The binder covered a largely hydrophobic surface where helices lie alongside β-strands in the target, the putative aflatoxin biosynthesis ketoreductase nor-1 from Dothideomycetes. All structures and binding outcomes described here were computed, and none was measured in an experiment.

Target sequence: MAARPHDVAGAETMAAMDAATMRRAFEINTVAAFTLIKALVPTFRMNSSPAADKPKFVVMASRMGSVGSNGTNAGASNVAGGGGYAYRASKAALNAVVRSFSVDVPEVDFALVHPGRVETNLVKTKEEGAIDVDESVADVLKLIDRLGEEEELSSGCFVDRFGNVIPW

Starting minibinder, 84 residues: SSVRPIRAADGRPSLEYDPSVRRAVGRGRLLADGRLILVDPDDPSVEIEVTPEELAEMLRALPPATLIAIIDADRGLVRIEPRN

Backbone model:
């Protein structure tokens, strides 16, 4: 994506947020993904094979998009809740979009995957196991082989890059 | 990936498929307005801007294969791999 989100922690406090930032986050994180998936689904369905693995959409999600985790991770060290108004909302909406695709298009597997904290304009943290972009993709590719084979990795799941379930 | 973006002789965006070549998976950048910029993995100076609908058409022109897409709005990246 050519347009990347700003520094969420600093830019999306209650005091700093505005409606324009909210709209842009939805355009980037939710609407762009919806538009792309919708356009590609017919082609992905045509390439499905009954005897082979289903075509797959793996959509990078975020733990911050988990409404159920917001404010509840205060018991975990160094994890803050609240704030992140545009990012949290747009990523939660992305979850809803992809989940609906998974229900409507059973011929294709969809996964929402939190890739871990890697170098991005969003967050940099060495203590969260910050990793190279290529390493994160490699973990995601390994996860793809498990999609549809484990109860927790059925189409429409919301997981980290290791396959651990993230609350909605 | 065995695919790379090219311009066909008529100027339309297309994908070149060469299963004999192993290269890094091609990457596209996802723009806020829904367009994509596809990048030749072997020559990053080659960029081809496409709509999602144009990408769908380009993918249909490939030999039949299982398709896997990775969409990463945070990094502005899209990867699509035919598998088989």
């Amino acid at each position: 994506m050519a347009a990347r989100p700003h520094d969420v922690a600093g830019a999306e406090t209650m005091a700093a947020m505005d409606a324009a930032t909210m709209r842009r986050a939805f355009e980037i994180n939710t609407v762009a993904a919806f538009t792309l998936i919708k356009a590609l689904v017919p082609t992905f369905r045509m390439n499905s094979s009954p005897a082979a693995d289903k075509p797959k959409f793996v959509v990078m999600a975020s733990r911050m998009g988990s409404v159920g985790s917001n404010g509840t991770n205060a018991g975990a060290s160094n994890v803050a809740g609240g704030g992140g108004y545009a990012y949290r909302a747009s990523k939660a909406a992305l979850n809803a979009v992809v989940r609906s695709f998974s229900v409507d298009v059973p011929e294709v597997d969809f996964a929402l995957v939190h890739p871990g904290r890697v170098e991005t304009n969003l967050v940099k943290t060495k203590e969260e196991g910050a990793i190279d972009v290529d390493e994160s993709v490699a973990d995601v590719l390994k996860l793809i082989d498990r999609l549809g084979e484990e109860e927790e990795l059925s189409s429409g799941c919301f997981v980290d890059r290791f396959g651990n379930v993230i609350p909605w | 990936s065995s695919v790379r973006p090219i311009r066909a002789a008529d100027g339309r965006p297309s994908l070149e498929y060469d299963p004999s070549v192993r290269r890094a998976v091609g990457r596209g950048r996802l723009l806020a307005d829904g367009r994509l910029i596809l990048v030749d993995p072997d020559d990053p100076s080659v960029e081809i801007e496409v709509t999602p609908e144009e990408l769908a058409e380009m993918l249909r022109a490939l030999p039949p294969a299982t398709l896997i897409a990775i969409i990463d709005a945070d990094r502005g990246l899209v990867r699509i791999e035919p598998r088989n």

At the start, binder L67, A69 and I71 paired through their backbone with the target strand running from K56 to M60, while a binder helix lay against target L36, L40 and T43. Each design added mutations to the template, meaning the best design so far. Mutations always refer to the binder.

The first design combined A65R and T66R. Binder A65 had grazed target N47, and T66 had rested on target P55. The predicted outcome was no change from the template. R66 extended to target K54 and formed a salt bridge with D53, but this presumably exposed ion pair seemed to add little. Neither mutation was kept.

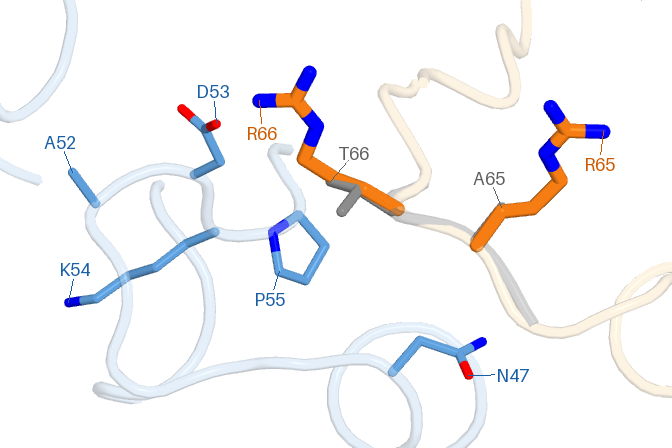
T66R and A65R near target N47, D53, K54 and P55, with old side chains in gray, new ones in orange and target residues in blue. Throughout, dashed lines are the polar contacts of just the one model drawn; the description keeps to bonds found in a majority of the models.

Two changes were then made, R60V and D74H. Binder R60 had hydrogen-bonded to target T43 and touched M46; D74 had a hydrogen bond to target Y87 and a salt bridge to K91. Modelled binding stayed about level, and the template stood. V60 retained only contact with T43, while H74 leaned on Y87 and hydrogen-bonded to target N29. The old polar bonds appeared dispensable, or at least replaceable.

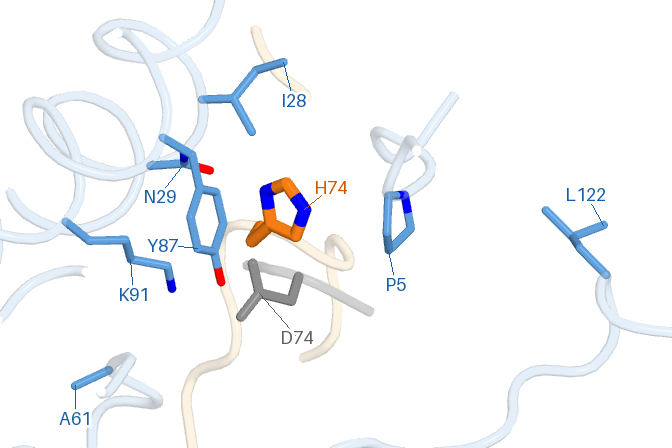
D74H beside target N29, Y87 and K91.

Binding was next examined for A32I with I80L. Binder A32 had brushed target residues including E27 and I28, and I80 had skimmed target L40 and F44. The computed result was parity, so neither carried forward. I32 settled against target M1, E27 and I28, while L80 had no lasting contact. Extra bulk at this edge apparently offered little.

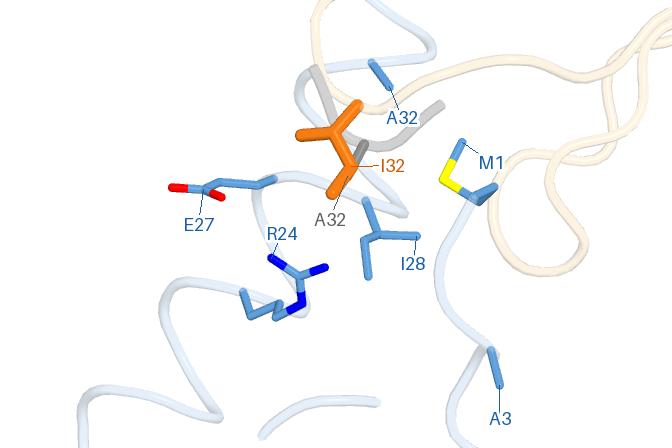
A32I among target M1, E27 and I28.

R27H, L55K, L67I and I71L came together. Binder R27 had paired with target D134, L55 had touched L40, L67 had touched F44, and I71 had nestled among target L36, I37 and F57. The complex was predicted to be greatly destabilized, and the design was dropped. No reliable pose emerged. A lysine facing hydrophobic L40 was a plausible cause, though reshaping the paired strand could also have contributed.

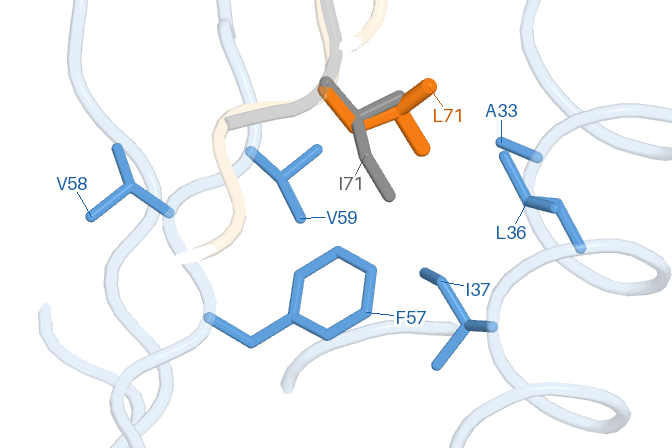
I71L near target L36, I37 and F57.

The next entry was L30M, L31F, I70V and L77M. Binder L30, L31 and I70 had made only glancing contacts, and L77 had lain against target V133. Predicted binding matched the template, which remained. M30 met target L36, F31 and V70 stayed marginal, and M77 lost V133. These positions seemed tolerant of exchanges between hydrophobic residues.

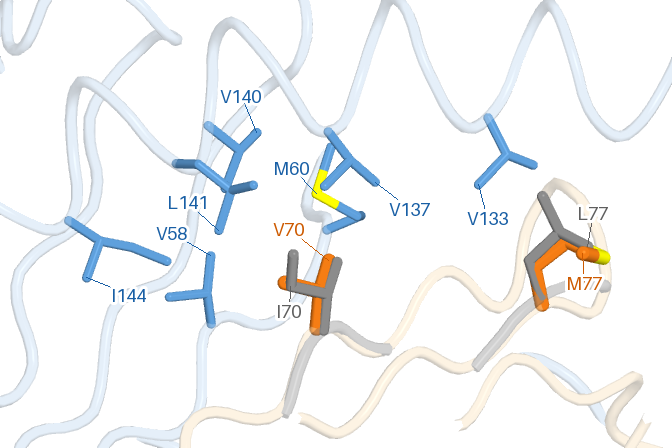
I70V and L77M with target V58, M60, V133 and I144.

The binder then received L36V, T66R, D74E and L77R. Its L36 had touched the target's own L36, T66 had touched P55, D74 had bonded to Y87 and K91, and L77 had touched V133. The computed outcome was an improvement, and this design became the template. V36 and E74 preserved their predecessors' contacts, R66 bridged to target D53, and R77 only grazed V133. Binder L30 and A73 also closed onto target L36 and N29, respectively. The longer glutamate may have reached its partners more comfortably, but no mutation was isolated, and T66R had earlier been part of a neutral design.

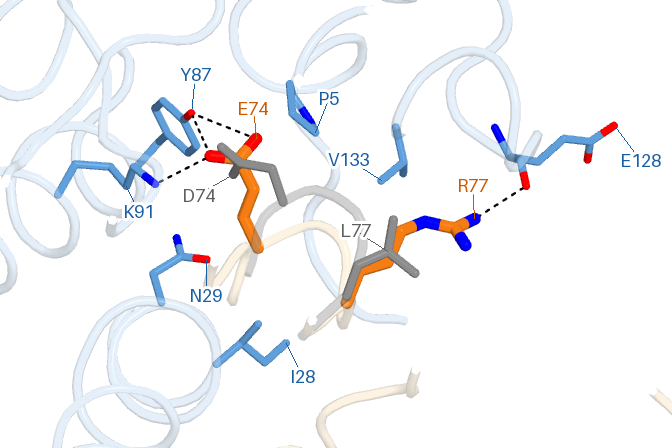
D74E and L77R with target Y87, K91 and V133.

V46N, R60A, A65R and R66Q were examined next. Binder V46 had no regular partner, R60 had bonded to target T43, A65 had lain near N47, and R66 had paired with D53. The model gave parity, leaving the template in place. A60 scarcely reached T43, and Q66 exchanged the salt bridge for a hydrogen bond to the backbone of target K54. Neither original arginine looked essential.

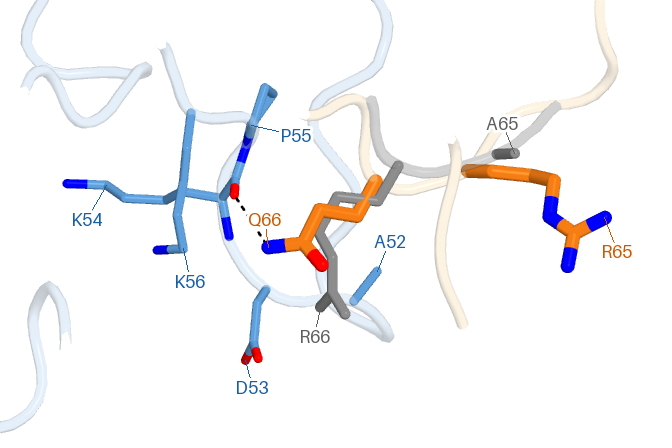
R66Q and A65R beside target D53, K54, P55 and K56.

S14A and G26L altered two binder strand positions that had no persistent contact with the target. The pair was predicted to stabilize the complex, and both joined the template. Neither new residue engaged the target, although binder I70 gained contact with target L141 and R66 lost its bridge to D53. The contacts did not clearly explain the gain. Leucine suits a β-strand better than glycine does, so a steadier binder fold was one possibility.

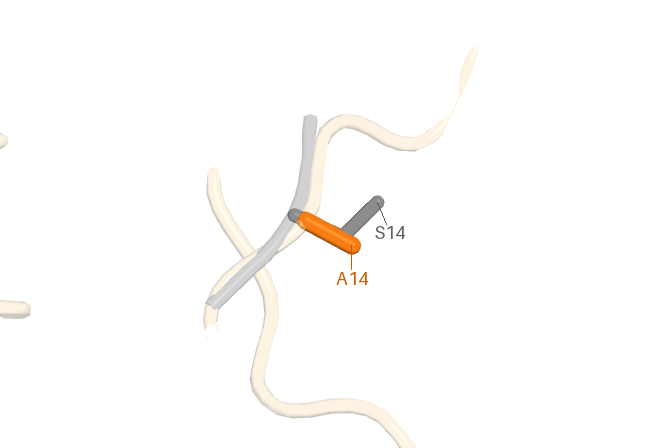
S14A, with no target residue close enough to be drawn.

The following entry paired R29N with I71V. Binder R29 had been free of the target, whereas I71 had touched target L36, I37 and F57. Expected binding was essentially unchanged, and neither was adopted. V71 lost I37 but kept the other contacts and the backbone bonds to target V58 and M60. A smaller β-branched residue apparently sufficed.

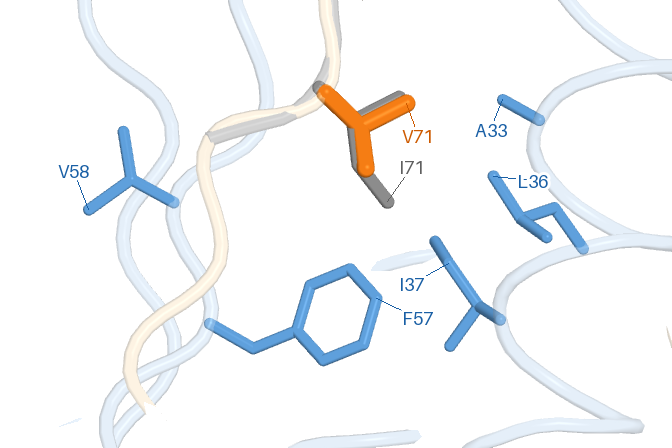
I71V facing target L36, I37 and F57.

R29Q, L30E, I70K and E74V were then introduced. Binder R29 had no partner, L30 had covered target A32 and L36, I70 had covered L141 and I144, and E74 had bonded to Y87 and K91. Predicted binding declined sharply, and the design was set aside. The model could not place it with confidence. Putting charges on two hydrophobic patches was a likely cost, possibly compounded by losing the polar group at 74.

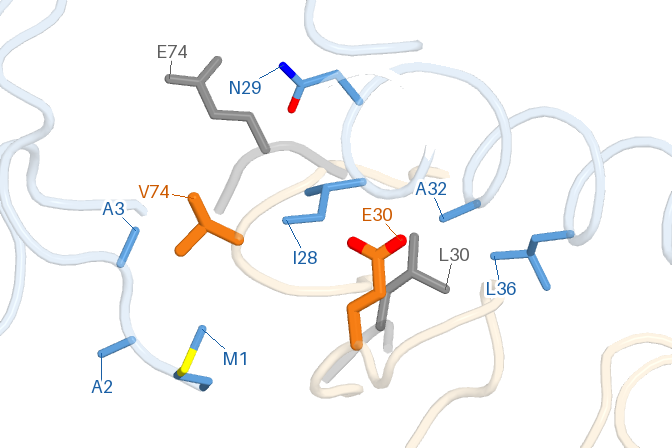
E74V and L30E, laid onto the template's pose, near target N29, A32 and L36.

Binding was also examined for L55M, A56R, E74K and R75V. Binder L55 had touched target L40, the A56 backbone had bonded to T43, E74 had engaged Y87 and K91, and R75 had brushed V133. The computed result was a large loss, so the template stayed. The binder shifted: M55 still met L40, but R56 lost the backbone bond and K74 left both partners. Repulsion from target K91 and crowding near T43 were both plausible.

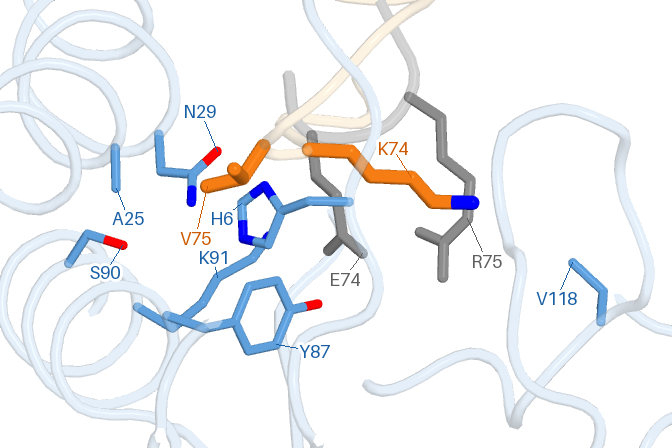
E74K and R75V with target A25, N29, Y87 and K91.

A69D and E74Y followed. Binder A69 had sat against target F44 and F57 while pairing with K56 and V58, and E74 had bonded to Y87 and K91. The mutations were predicted to destabilize the complex severely and were discarded. In a displaced pose, D69 touched F44 but lost the strand pairing, and Y74 moved to target V118 and V133. A carboxylate between two phenylalanines was probably costly, though the tyrosine could have shared the blame.

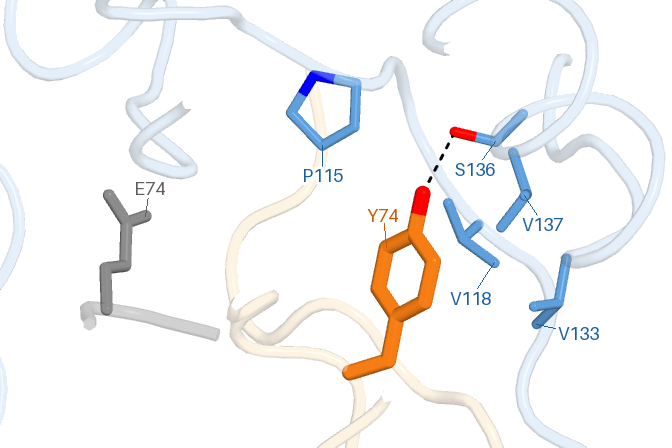
E74Y near target V118 and V133, with the template laid onto the variant's pose.

Another entry combined R29I, V36Y, L67W and A69S. Binder R29 had no partner, V36 had touched target L36, L67 had touched T43 and F44, and A69 had touched F44 and F57. This was a predicted regression, and the template was retained. W67 and S69 preserved the strand pairing, but W67 lost T43, and binder Y36 and L30 both came away from target L36. The large aromatics may have loosened the fit, and serine may have suited its nonpolar surroundings poorly.

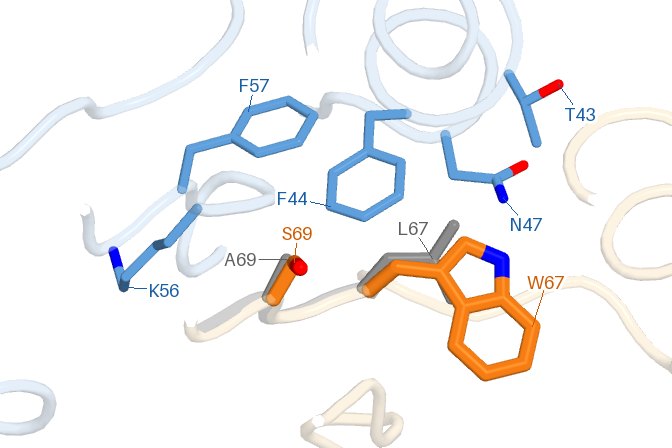
A69S and L67W beside target T43, F44, K56 and F57.

Changes were next made in and just beyond the paired strand: L67V, I70M, D72W and A73S. The original residues had touched target T43 and F44, L141 and I144, M60, and N29, respectively. Modelled binding fell steeply, and none was kept. The pose moved, V67 and S73 lost their contacts, and M70 and W72 only skimmed target V58 and M60. A shorter side chain at 67 and a much larger one at 72 may have unseated the strand.

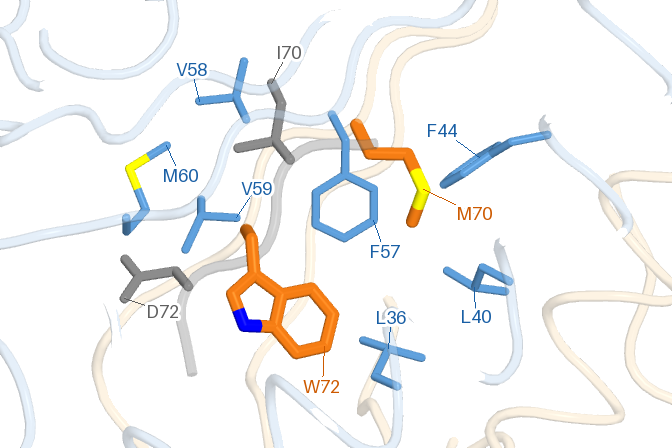
I70M and D72W along target F57, V58, V59 and M60.

A32L and R60L were examined together. Binder A32 had lightly touched the target helix around I28, and R60 had engaged target T43 and M46. The prediction was parity, and the template held. L32 rested on I28 and L60 on T43, without the hydrogen bond. As before, side-chain identity seemed to matter little at these positions.

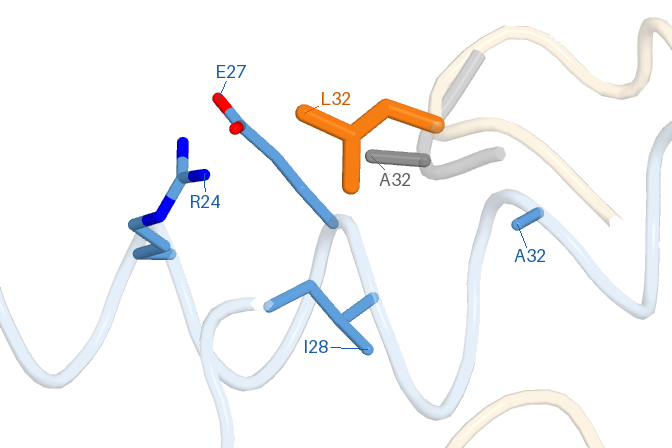
A32L near target R24, E27 and I28.

R29K, A32E, R75E and R79M came next. Binder R29 had no partner, A32 had grazed target R24 and I28, R75 had grazed V133, and R79 had lain on V137. They left the modelled complex about as stable and were not retained. E32 formed a salt bridge with R24, while E75 lost contact and M79 only brushed target L141. The new ion pair was either worth little or offset by these losses.

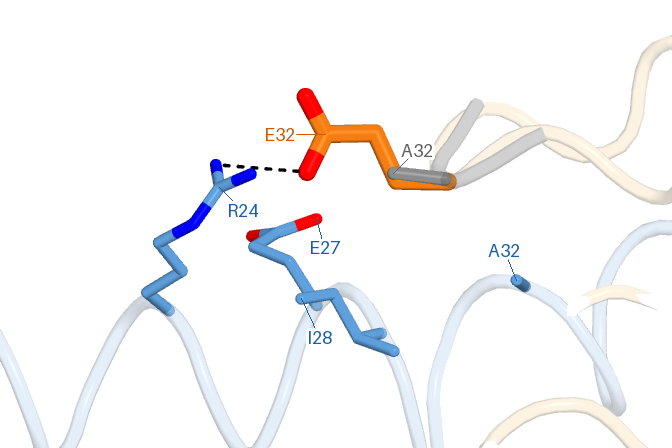
A32E with target R24, E27 and I28.

A further entry comprised L55A, P64S, L67E and D72E. Binder L55 had covered target L40, P64 had brushed N47, L67 had covered T43 and F44, and D72 had touched M60. Predicted binding regressed heavily, and the design was dropped. In the shifted pose, E72 still met M60, but A55 hardly reached L40, and S64 and E67 lost contact. Removing both leucines from the hydrophobic face was the likeliest explanation.

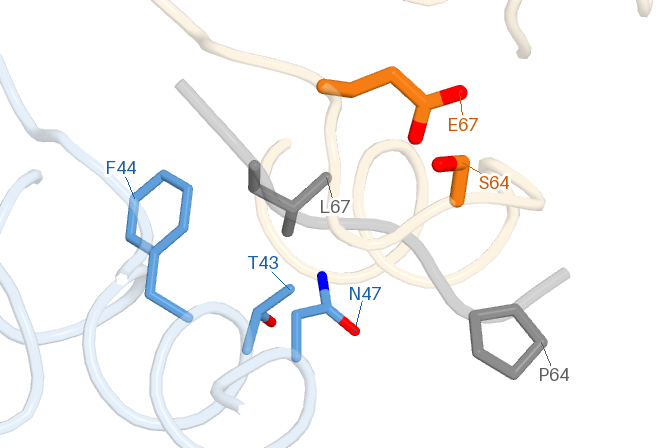
L67E and P64S near target T43, F44 and N47.

The best design overall carried S14A, G26L, L36V, T66R, D74E and L77R. It was predicted to bind far better than the start, with a confidently modelled interface.

Final sequence: SSVRPIRAADGRPALEYDPSVRRAVLRGRLLADGRVILVDPDDPSVEIEVTPEELAEMLRALPPARLIAIIDAERGRVRIEPRN

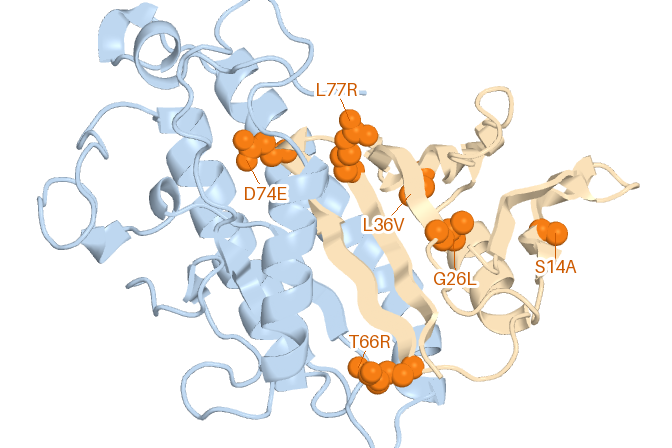
The final complex, with the target in pale blue, the binder in pale orange and side chains that differ from the start as orange spheres.

The predictions favored a binder strand paired with target K56, V58 and M60, carrying leucine at 67, alanine at 69 and isoleucine or valine at 71 toward the hydrophobic surface around target F44, F57 and L36. They also favored aliphatic side chains at binder 30 and 36 over target L36, leucine at 55 over L40, and isoleucine or valine at 70 near L141 and I144. Every design that altered 55, 67, 69 or 72 fared worse, although always alongside other mutations.

At binder 74, facing target Y87 and K91, the models favored an acidic residue and tolerated histidine; valine, lysine and tyrosine appeared only in much poorer designs. Binder 32, 60, 65 and 66 were permissive, and extra salt bridges at the rim brought no evident benefit, while changes away from the interface at 14 and 26 helped as a pair. Above all, the predictions argued against charges on the hydrophobic face and against much bulkier side chains at binder 36, 56, 67 and 72.